# Reading a nanobody interface with ribosome-binding factor A

How does one binder complement a surface where greasy, polar and charged side chains lie close together? This site on ribosome-binding factor A from Blattabacterium spans a helix, strands and loops. Covering its nonpolar groups is generally favorable, but any polar group taken out of water needs a new partner.

Target sequence: MDSIKNKKISSIFYTEIAEILHQEFNNENREGFLITLTKVCINPDMTFIKGYISIYPFIKENIFKKIRSKSGFYRKLLSKKLRYRVKKIPKLDFRLENSFSRKHLIE

Starting nanobody sequence: QLQLVESGGGLVQAGGSLRLSCTASGSGKMMGWFRQGPGKEREFVAVIIVSNGNTYYVDSVKGRFTISRDNAKNTLYLQMNSLKSEDTAVYYCAASGYYNFYDMDYWGKGTRVTVSS

Co-folded model of the target and the binder:
């Protein structure tokens, strides 16, 4: 029962964070890269959420750093979108997807 | 739920062309083509972002294959030119309600493409 509620809450945040990142980075076909939110992890008391990012076809470290630097802005957008659907908006941060980033790193 | 039906597979000579179609009962945010060759794992071929038409391809098909979508008919296409024997596979149409081609939500049953040398 608690896992069902947690899955529902995680799905809400996943969908909205993925949409924010899409609008910010994927909506324009200028650079030929695709940012994917592969999953989100929310701690049980909803104080923190981590978004896991893959960048296709190659890791763009400057883009990942930009995403992280704007996490507070994205949290503000989430707050506006979700203020009537969730009780609390967690602090947001991002990580690179470990297995994909190792395989997709270009130095 | 979203239903996907592929068509257009068949036998074709190397160097030839083939167009695959996928009719869909609706759309996701992302649609694409995947393929599974004999004894191989399923692999990404091409995806299209429904809202803006942006496309992404695996390197081995870039310049030879073109993904496109007819919004009015909810039909996804894959134009395959300059076919090679390594393109032999079952081709699957897929769709996602998210922007994650690593974990597509809906899959067709596939259409077989055989490229003879």
């Amino acid at each position: 029962m608690d896992s069902i509620k947690n899955k529902k809450i995680s799905s809400i945040f996943y969908t909205e964070i993925a949409e924010i990142l899409h609008q910010e980075f994927n909506n324009e076909n200028r650079e030929g890269f695709l940012i994917t939110l592969t999953k989100v992890c929310i701690n049980p008391d909803m104080t923190f959420i981590k978004g896991y990012i893959s960048i296709y076809p190659f890791i763009k470290e400057n883009i990942f750093k930009k995403i992280r630097s704007k996490s507070g802005f994205y949290r503000k957008l989430l707050s506006k979108k979700l203020r009537y659907r969730v009780k609390k908006i967690p602090k947001l941060d991002f990580r690179l997807e470990n297995s994909f980033s190792r395989k997709h790193l270009i130095e | 739920q979203l239903q996907l039906v592929e068509s257009g597979g068949g036998l074709v000579q190397a160097g030839g062309s083939l167009r695959l179609s996928c009719t869909a009962s609706g759309s996701g945010k992302m649609m694409g083509w995947f393929r599974q060759g004999p004894g191989k794992e399923r692999e990404f071929v091409a995806v299209i972002i429904v809202s803006n038409g942006n496309t992404y391809y695996v390197d081995s098909v870039k310049g030879r294959f073109t993904i496109s979508r007819d919004n009015a008919k909810n039909t996804l296409y894959l134009q395959m030119n300059s076919l090679k024997s390594e393109d032999t596979a079952v081709y699957y149409c897929a769709a996602s309600g998210y922007y994650n081609f690593y974990d597509m939500d809906y899959w067709g049953k596939g259409t077989r493409v055989t490229v003879s040398s």

Every structure and binding outcome here is a computer prediction, not a measurement. Residues are numbered sequentially along each chain, without an antibody numbering scheme. Each step makes substitutions in the incumbent, the best design so far, and is judged against it.

## Step 1: Lys29→His and Tyr99→Gln

Q: Binder Lys29 grazes target Glu19, while binder Tyr99 hydrogen-bonds to that glutamate and rests against His22 on the same target helix. True or false: with Lys29→His and Tyr99→Gln, predicted binding falls below the incumbent's.

A: True, it is predicted to bind less well. No reliable pose emerges, and the effects of the two substitutions cannot be separated.

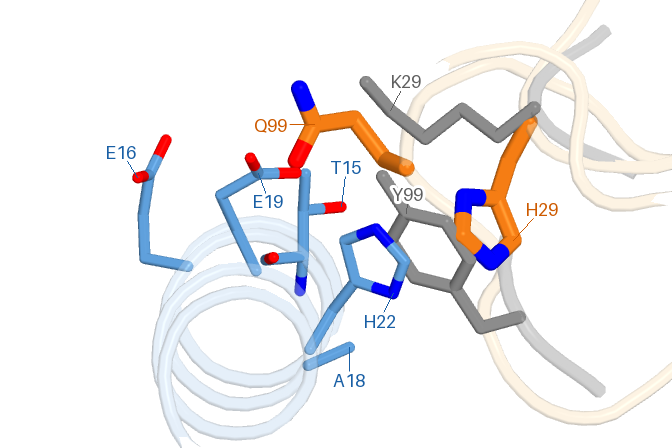
Lys29→His and Tyr99→Gln, overlaid on the earlier pose near target Glu19 and His22, with old side chains gray, new ones orange and target residues blue. The close-ups each come from a single predicted structure, whose polar contacts are dashed; the discussion ignores those that don't recur across predictions.

## Step 2: Ile49→Glu

Q: Binder Ile49 lightly brushes target His22 and Leu34. True or false: the Ile49→Glu variant is predicted to bind less tightly.

A: True, modelled binding is less tight. The geometry is uncertain, but a charge beside a leucine is probably costly to bury.

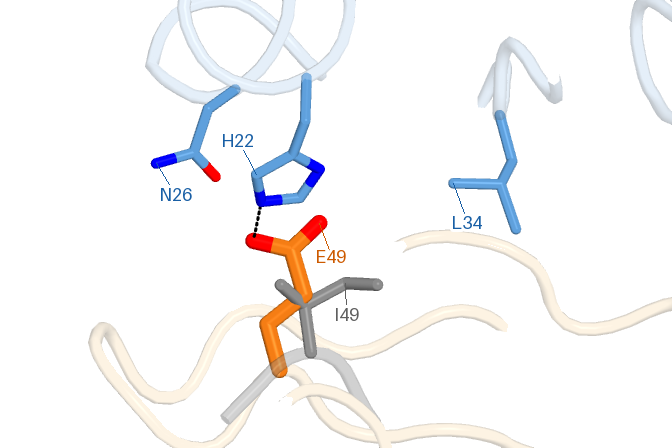
Ile49→Glu beside target His22, Asn26 and Leu34.

## Step 3: Asn100→Ser

Q: Binder Asn100, in the CDR3 loop, lies against Thr36 on a target strand. Is the Asn100→Ser variant predicted to bind more tightly?

A: No, less tightly in the model, which cannot place it with confidence. Serine may be too short to stand in for the amide.

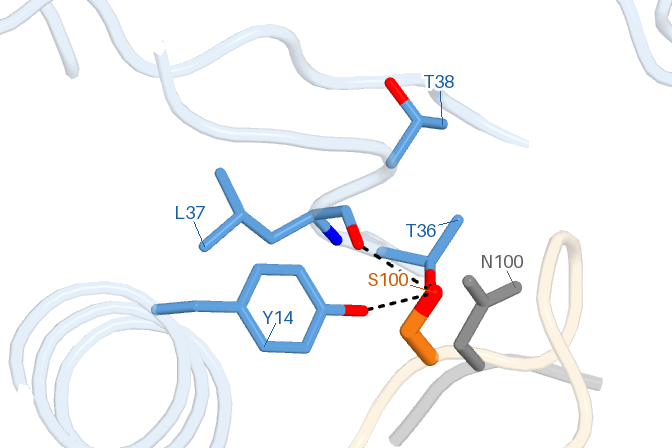
Asn100→Ser near target Tyr14 and Thr36.

## Step 4: Phe101→Tyr

Q: Binder Phe101 presses against target Leu34 and Tyr56. After Phe101→Tyr, does predicted binding go down?

A: Yes, the prediction drops, with no dependable structure to inspect. This largely nonpolar patch may have neither room nor a partner for the added hydroxyl.

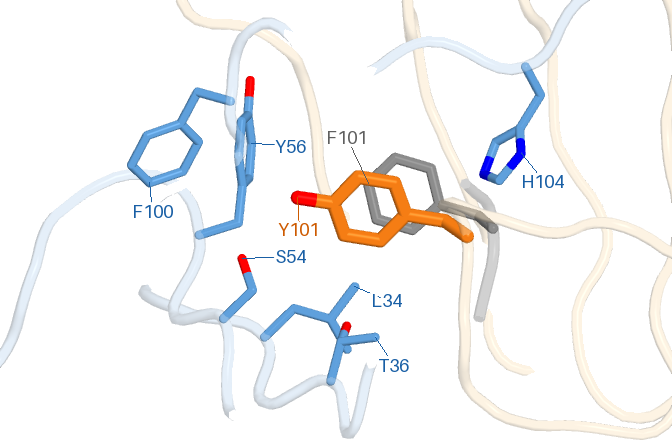
Phe101→Tyr near target Leu34, Thr36 and Tyr56.

## Step 5: Tyr99→Leu

Q: Binder Tyr99 meets target Glu19 and His22. True or false: with Tyr99→Leu alone, predicted binding no longer matches the incumbent's.

A: True, it is expected to bind less well. Its placement is unresolved, but leucine's side chain cannot hydrogen-bond to the glutamate, a plausible cost.

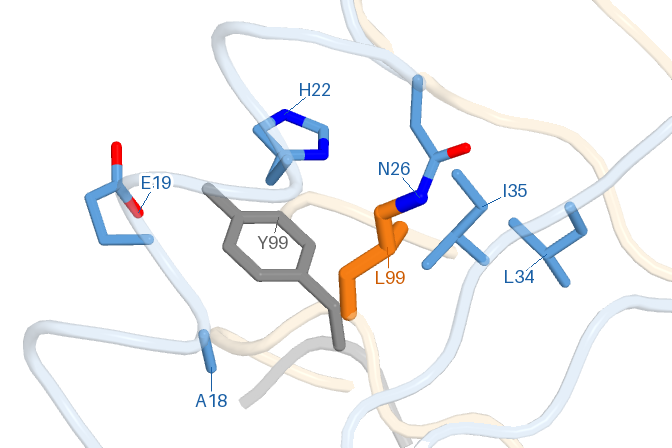
Tyr99→Leu near target Ala18, Glu19 and His22.

## Step 6: Tyr56→Arg and Tyr99→Asp

Q: Binder Tyr56 covers target Phe33 and Leu34, and binder Tyr99 engages target Glu19 and His22. True or false: Tyr56→Arg with Tyr99→Asp loosens predicted binding.

A: True, computed binding is weaker, and no clear pose forms. Aspartate might repel the glutamate, or arginine might suit the greasy patch poorly; this pair cannot tell us which.

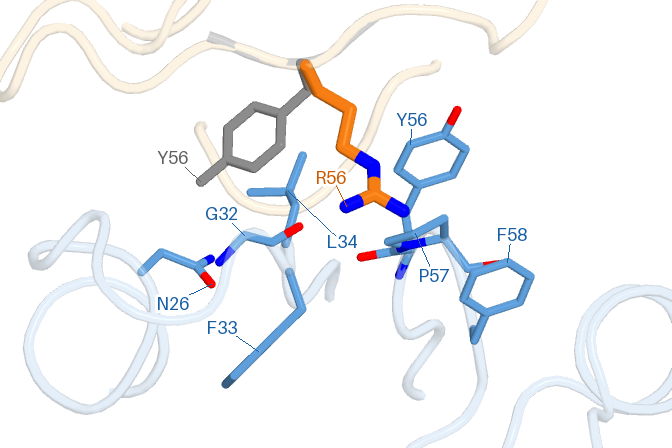
Tyr56→Arg, overlaid on the earlier pose near target Phe33 and Leu34.

## Step 7: Tyr102→Trp

Q: Binder Tyr102 contacts target Thr36, Ser54 and Phe100, hydrogen-bonding to the serine. Is the Tyr102→Trp variant predicted to bind more tightly?

A: No, predicted binding is about equal, so the starting design remains the incumbent. Tryptophan keeps the hydrogen bond and lies against target Tyr56, Phe100, His104 and Leu105. Either aromatic hydrogen-bond donor seems to serve.

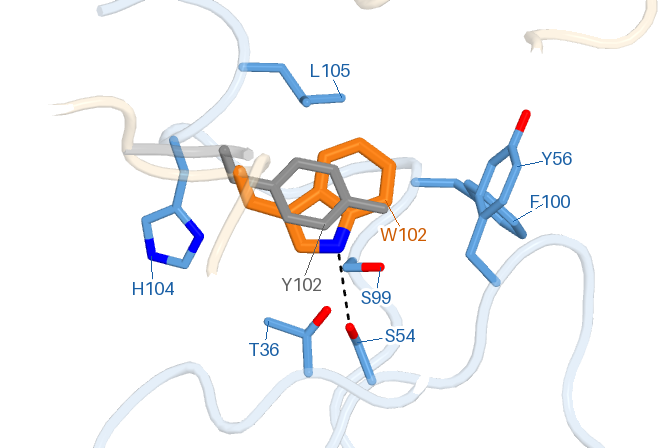
Tyr102→Trp among target Ser54, Tyr56, Phe100, His104 and Leu105.

## Step 8: Ile49→Leu and Phe101→Leu

Q: Binder Ile49 just reaches target His22 and Leu34, while binder Phe101 sits on target Leu34 and Tyr56. After Ile49→Leu and Phe101→Leu, does predicted binding decline?

A: No, it is predicted to rise, and both substitutions join the incumbent. Binder Leu49 nestles against target Asn26 and Leu34, while binder Leu101 keeps the phenylalanine's partners. Binder Asn100 gains a hydrogen bond to target Tyr14, and binder Asn54 loses its bond to the backbone of target Asn26. A better shape fit is plausible, though this step cannot apportion credit.

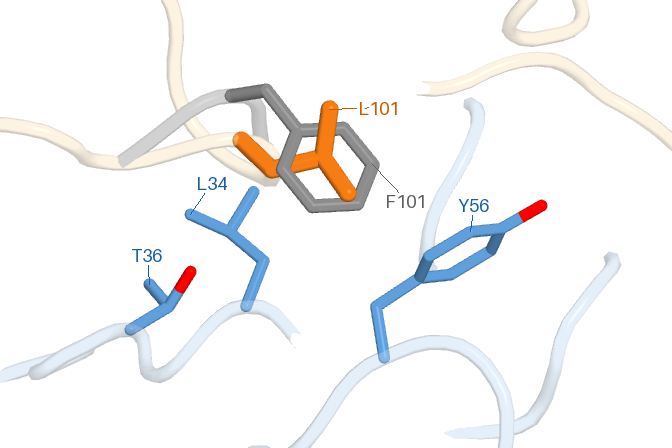
Phe101→Leu beside target Leu34, Thr36 and Tyr56.

## Step 9: Tyr56→Pro

Q: Binder Tyr56 lies across target Gly32, Phe33 and Leu34. True or false: with Tyr56→Pro, predicted binding falls short of the incumbent's.

A: True, it is predicted to bind far less well, without a trustworthy pose. Proline removes the broad aromatic face and may also distort the binder's backbone.

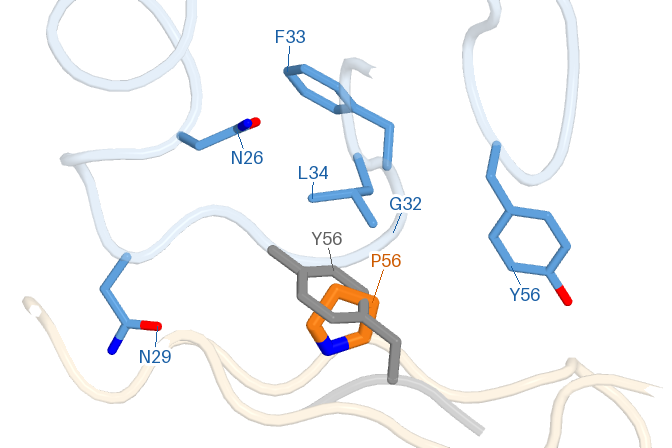
Tyr56→Pro near target Gly32, Phe33 and Leu34.

## Step 10: Ser51→Asp

Q: Binder Ser51 hydrogen-bonds to target His22 and Asn27. True or false: the Ser51→Asp variant is predicted to bind less tightly.

A: False; modelled binding tightens, and the substitution is kept. Binder Asp51 bonds only to the histidine. Binder Asn54 regains the backbone of target Asn26, while binder Tyr99 loses its hydrogen bond to target Glu19. A carboxylate may be a better partner for histidine, but these mixed changes do not settle the cause.

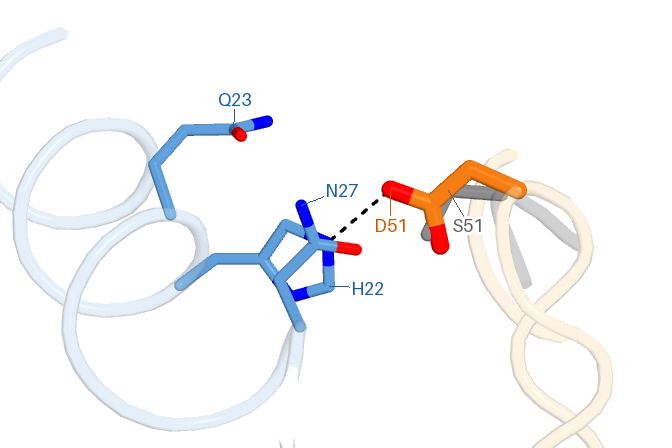
Ser51→Asp near target His22, Gln23 and Asn27.

## Step 11: Tyr98→Asn

Q: Binder Tyr98 leans on Tyr14 of the target helix. Is the Tyr98→Asn variant predicted to bind more tightly?

A: Yes, far more tightly in the model, and it becomes the incumbent. Binder Asn98 still touches target Tyr14 and adds a hydrogen bond to target Thr15. Binder Tyr99 trades a hydrogen bond with target His22 for one with target Glu19. The compact amide probably lets the loop sit better against the helix.

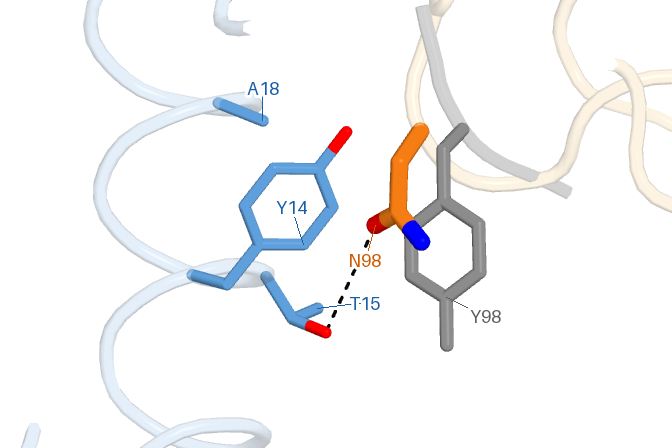
Tyr98→Asn beside target Tyr14, Thr15 and Ala18.

## Step 12: Leu49→Ser

Q: Binder Leu49 fits against target Asn26 and Leu34. After Leu49→Ser, does predicted binding go down?

A: Yes, the prediction falls steeply, and no convincing complex appears. Small, polar serine probably leaves a gap where leucine sat.

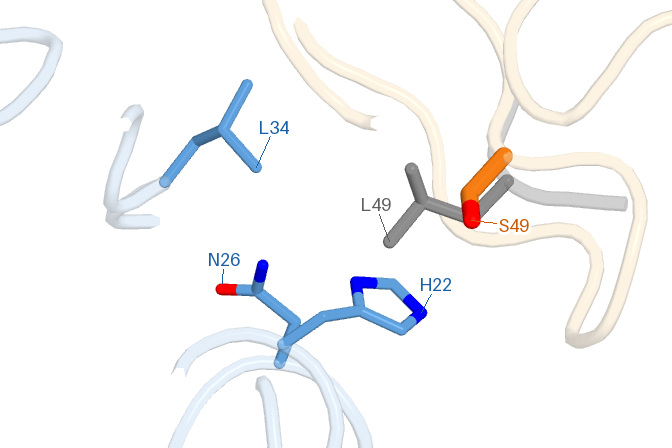
Leu49→Ser near target His22, Asn26 and Leu34.

## Step 13: Tyr99→Asn and Tyr102→Met

Q: Binder Tyr99 engages target Glu19 and His22, with a backbone hydrogen bond to target Thr36. Binder Tyr102 bonds to target Ser54 amid target Thr36, Phe100, His104 and Leu105. True or false: with Tyr99→Asn and Tyr102→Met, predicted binding drops below the incumbent's.

A: True, expected binding is much weaker, and the arrangement is uncertain. Losing both rings and their hydroxyls likely costs packing and hydrogen bonds, in unknown shares.

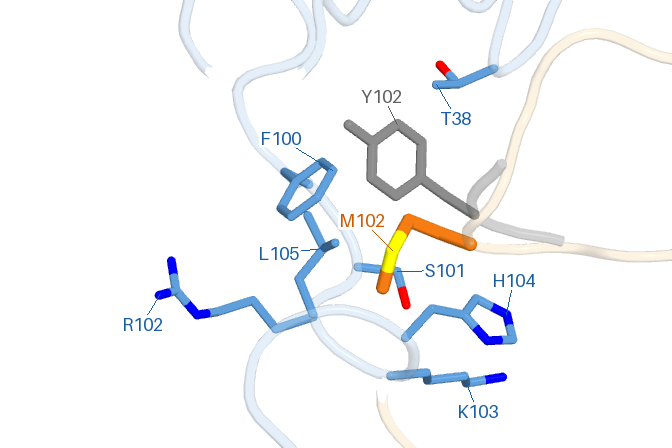
Tyr102→Met, overlaid on the earlier pose near target Phe100, His104 and Leu105.

## Step 14: Leu49→Ile

Q: Binder Leu49 contacts target Asn26 and Leu34. True or false: changing to its isomer, Leu49→Ile, loosens predicted binding.

A: True, computed binding is weaker. Isoleucine only skims target His22 and Leu34, suggesting that where the side chain branches matters. This isolates a benefit of leucine here, which step 8 could not do.

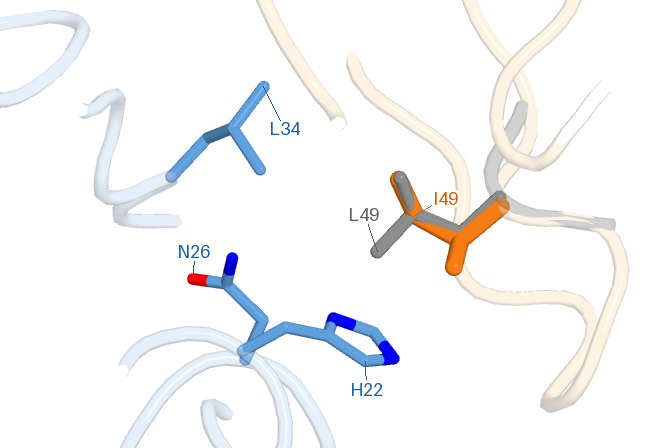
Leu49→Ile beside target His22, Asn26 and Leu34.

## Step 15: Tyr56→Pro

Q: In an incumbent now carrying Asp51 and Asn98, binder Tyr56 still covers target Gly32, Phe33 and Leu34. Does Tyr56→Pro tighten predicted binding in this setting?

A: No, modelled binding is again far weaker, with no settled pose. Gains elsewhere apparently cannot offset a proline here.

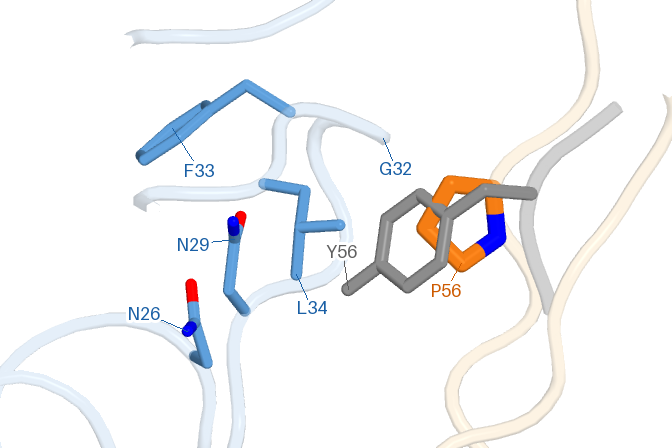
Tyr56→Pro near target Asn29, Gly32, Phe33 and Leu34.

## Step 16: Tyr99→Trp and Tyr102→Pro

Q: Binder Tyr99 meets target Glu19, His22 and Thr36, while binder Tyr102 spans target Thr36, Ser54 and the loop around target Phe100. After Tyr99→Trp and Tyr102→Pro, does predicted binding decline?

A: Yes, it is predicted to fall sharply. The pose shifts: binder Trp99 retains only target His22, and binder Pro102 scarcely reaches target Tyr56. Binder Tyr56 picks up target Asn29, but binder Tyr57, Asn98 and Asn100 lose their hydrogen bonds to the target. Either substitution, or both, could be unseating the loop.

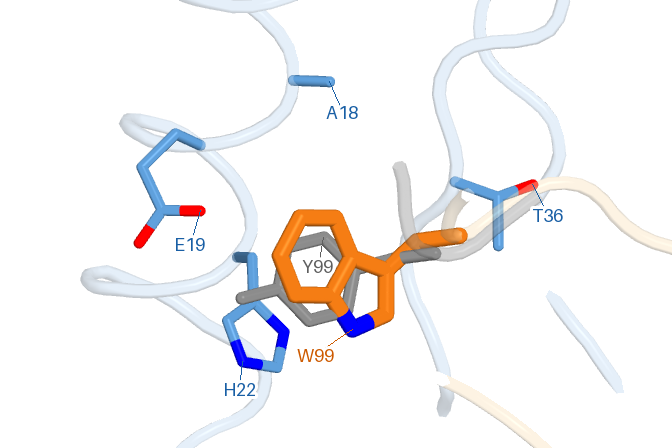
Tyr99→Trp near target Glu19, His22 and Thr36.

## Step 17: Asn100→Ile

Q: Binder Asn100 hydrogen-bonds to target Tyr14 and rests on target Thr36. True or false: with Asn100→Ile, predicted binding falls short of the incumbent's.

A: True, it is predicted to bind far less well. Isoleucine touches target Tyr14 and Ala18 without the hydrogen bond. Binder Tyr99 and Leu101 gain interactions with target His22 and Thr36 respectively, but binder Leu49, Tyr57 and Asn98 give some up. Together with the serine result, this suggests the position needs both the amide's reach and its polarity.

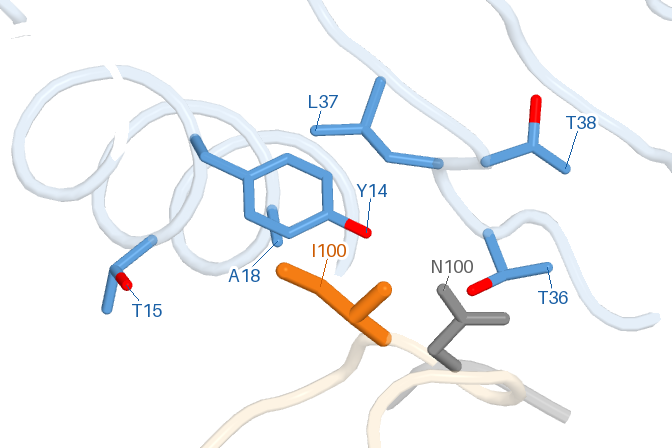
Asn100→Ile near target Tyr14, Ala18 and Thr36.

## The resulting design

The best variant in the series is that of step 11, carrying Ile49→Leu, Ser51→Asp, Tyr98→Asn and Phe101→Leu. It is predicted to bind far better than the start, with moderate confidence in the modelled interface.

Final sequence: QLQLVESGGGLVQAGGSLRLSCTASGSGKMMGWFRQGPGKEREFVAVILVDNGNTYYVDSVKGRFTISRDNAKNTLYLQMNSLKSEDTAVYYCAASGNYNLYDMDYWGKGTRVTVSS

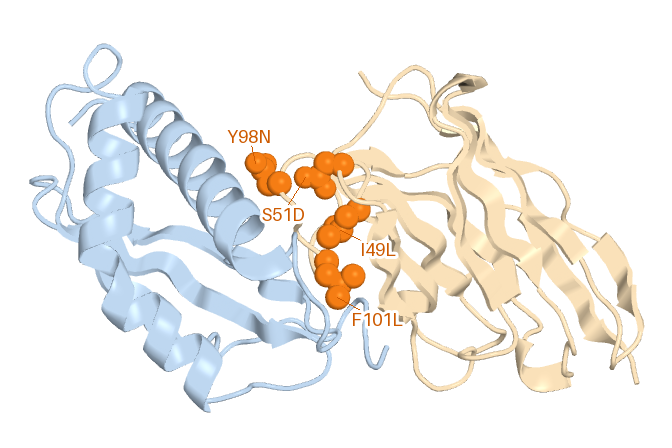
The whole final complex, with the target pale blue, the binder pale orange and side chains that differ from the start as orange spheres.

## What this target wants

Along the target helix, the predictions favor well-placed hydrogen-bonding groups: binder Asn98 for target Thr15, binder Asn100 for target Tyr14, binder Tyr99 for target Glu19, and binder Asp51 for target His22. Binder Lys29 also forms a salt bridge with that glutamate in the final model, though it is never varied alone.

Around target Leu34, they favor nonpolar surfaces of suitable shape, with leucine at binder position 49 and tyrosine at 56. Leucine fits at binder position 101, but its own contribution is not isolated. Binder position 102 accepts tyrosine or tryptophan, each able to bond to target Ser54 while touching target Phe100.

In the binder, the predictions argue against glutamate, serine or isoleucine at 49, proline at 56, serine or isoleucine at 100, and tyrosine at 101. Every variant lacking binder Tyr99 also fares worse, although only leucine is tested there alone. The favored pattern is snug packing over the strands, with polar partners along the helix.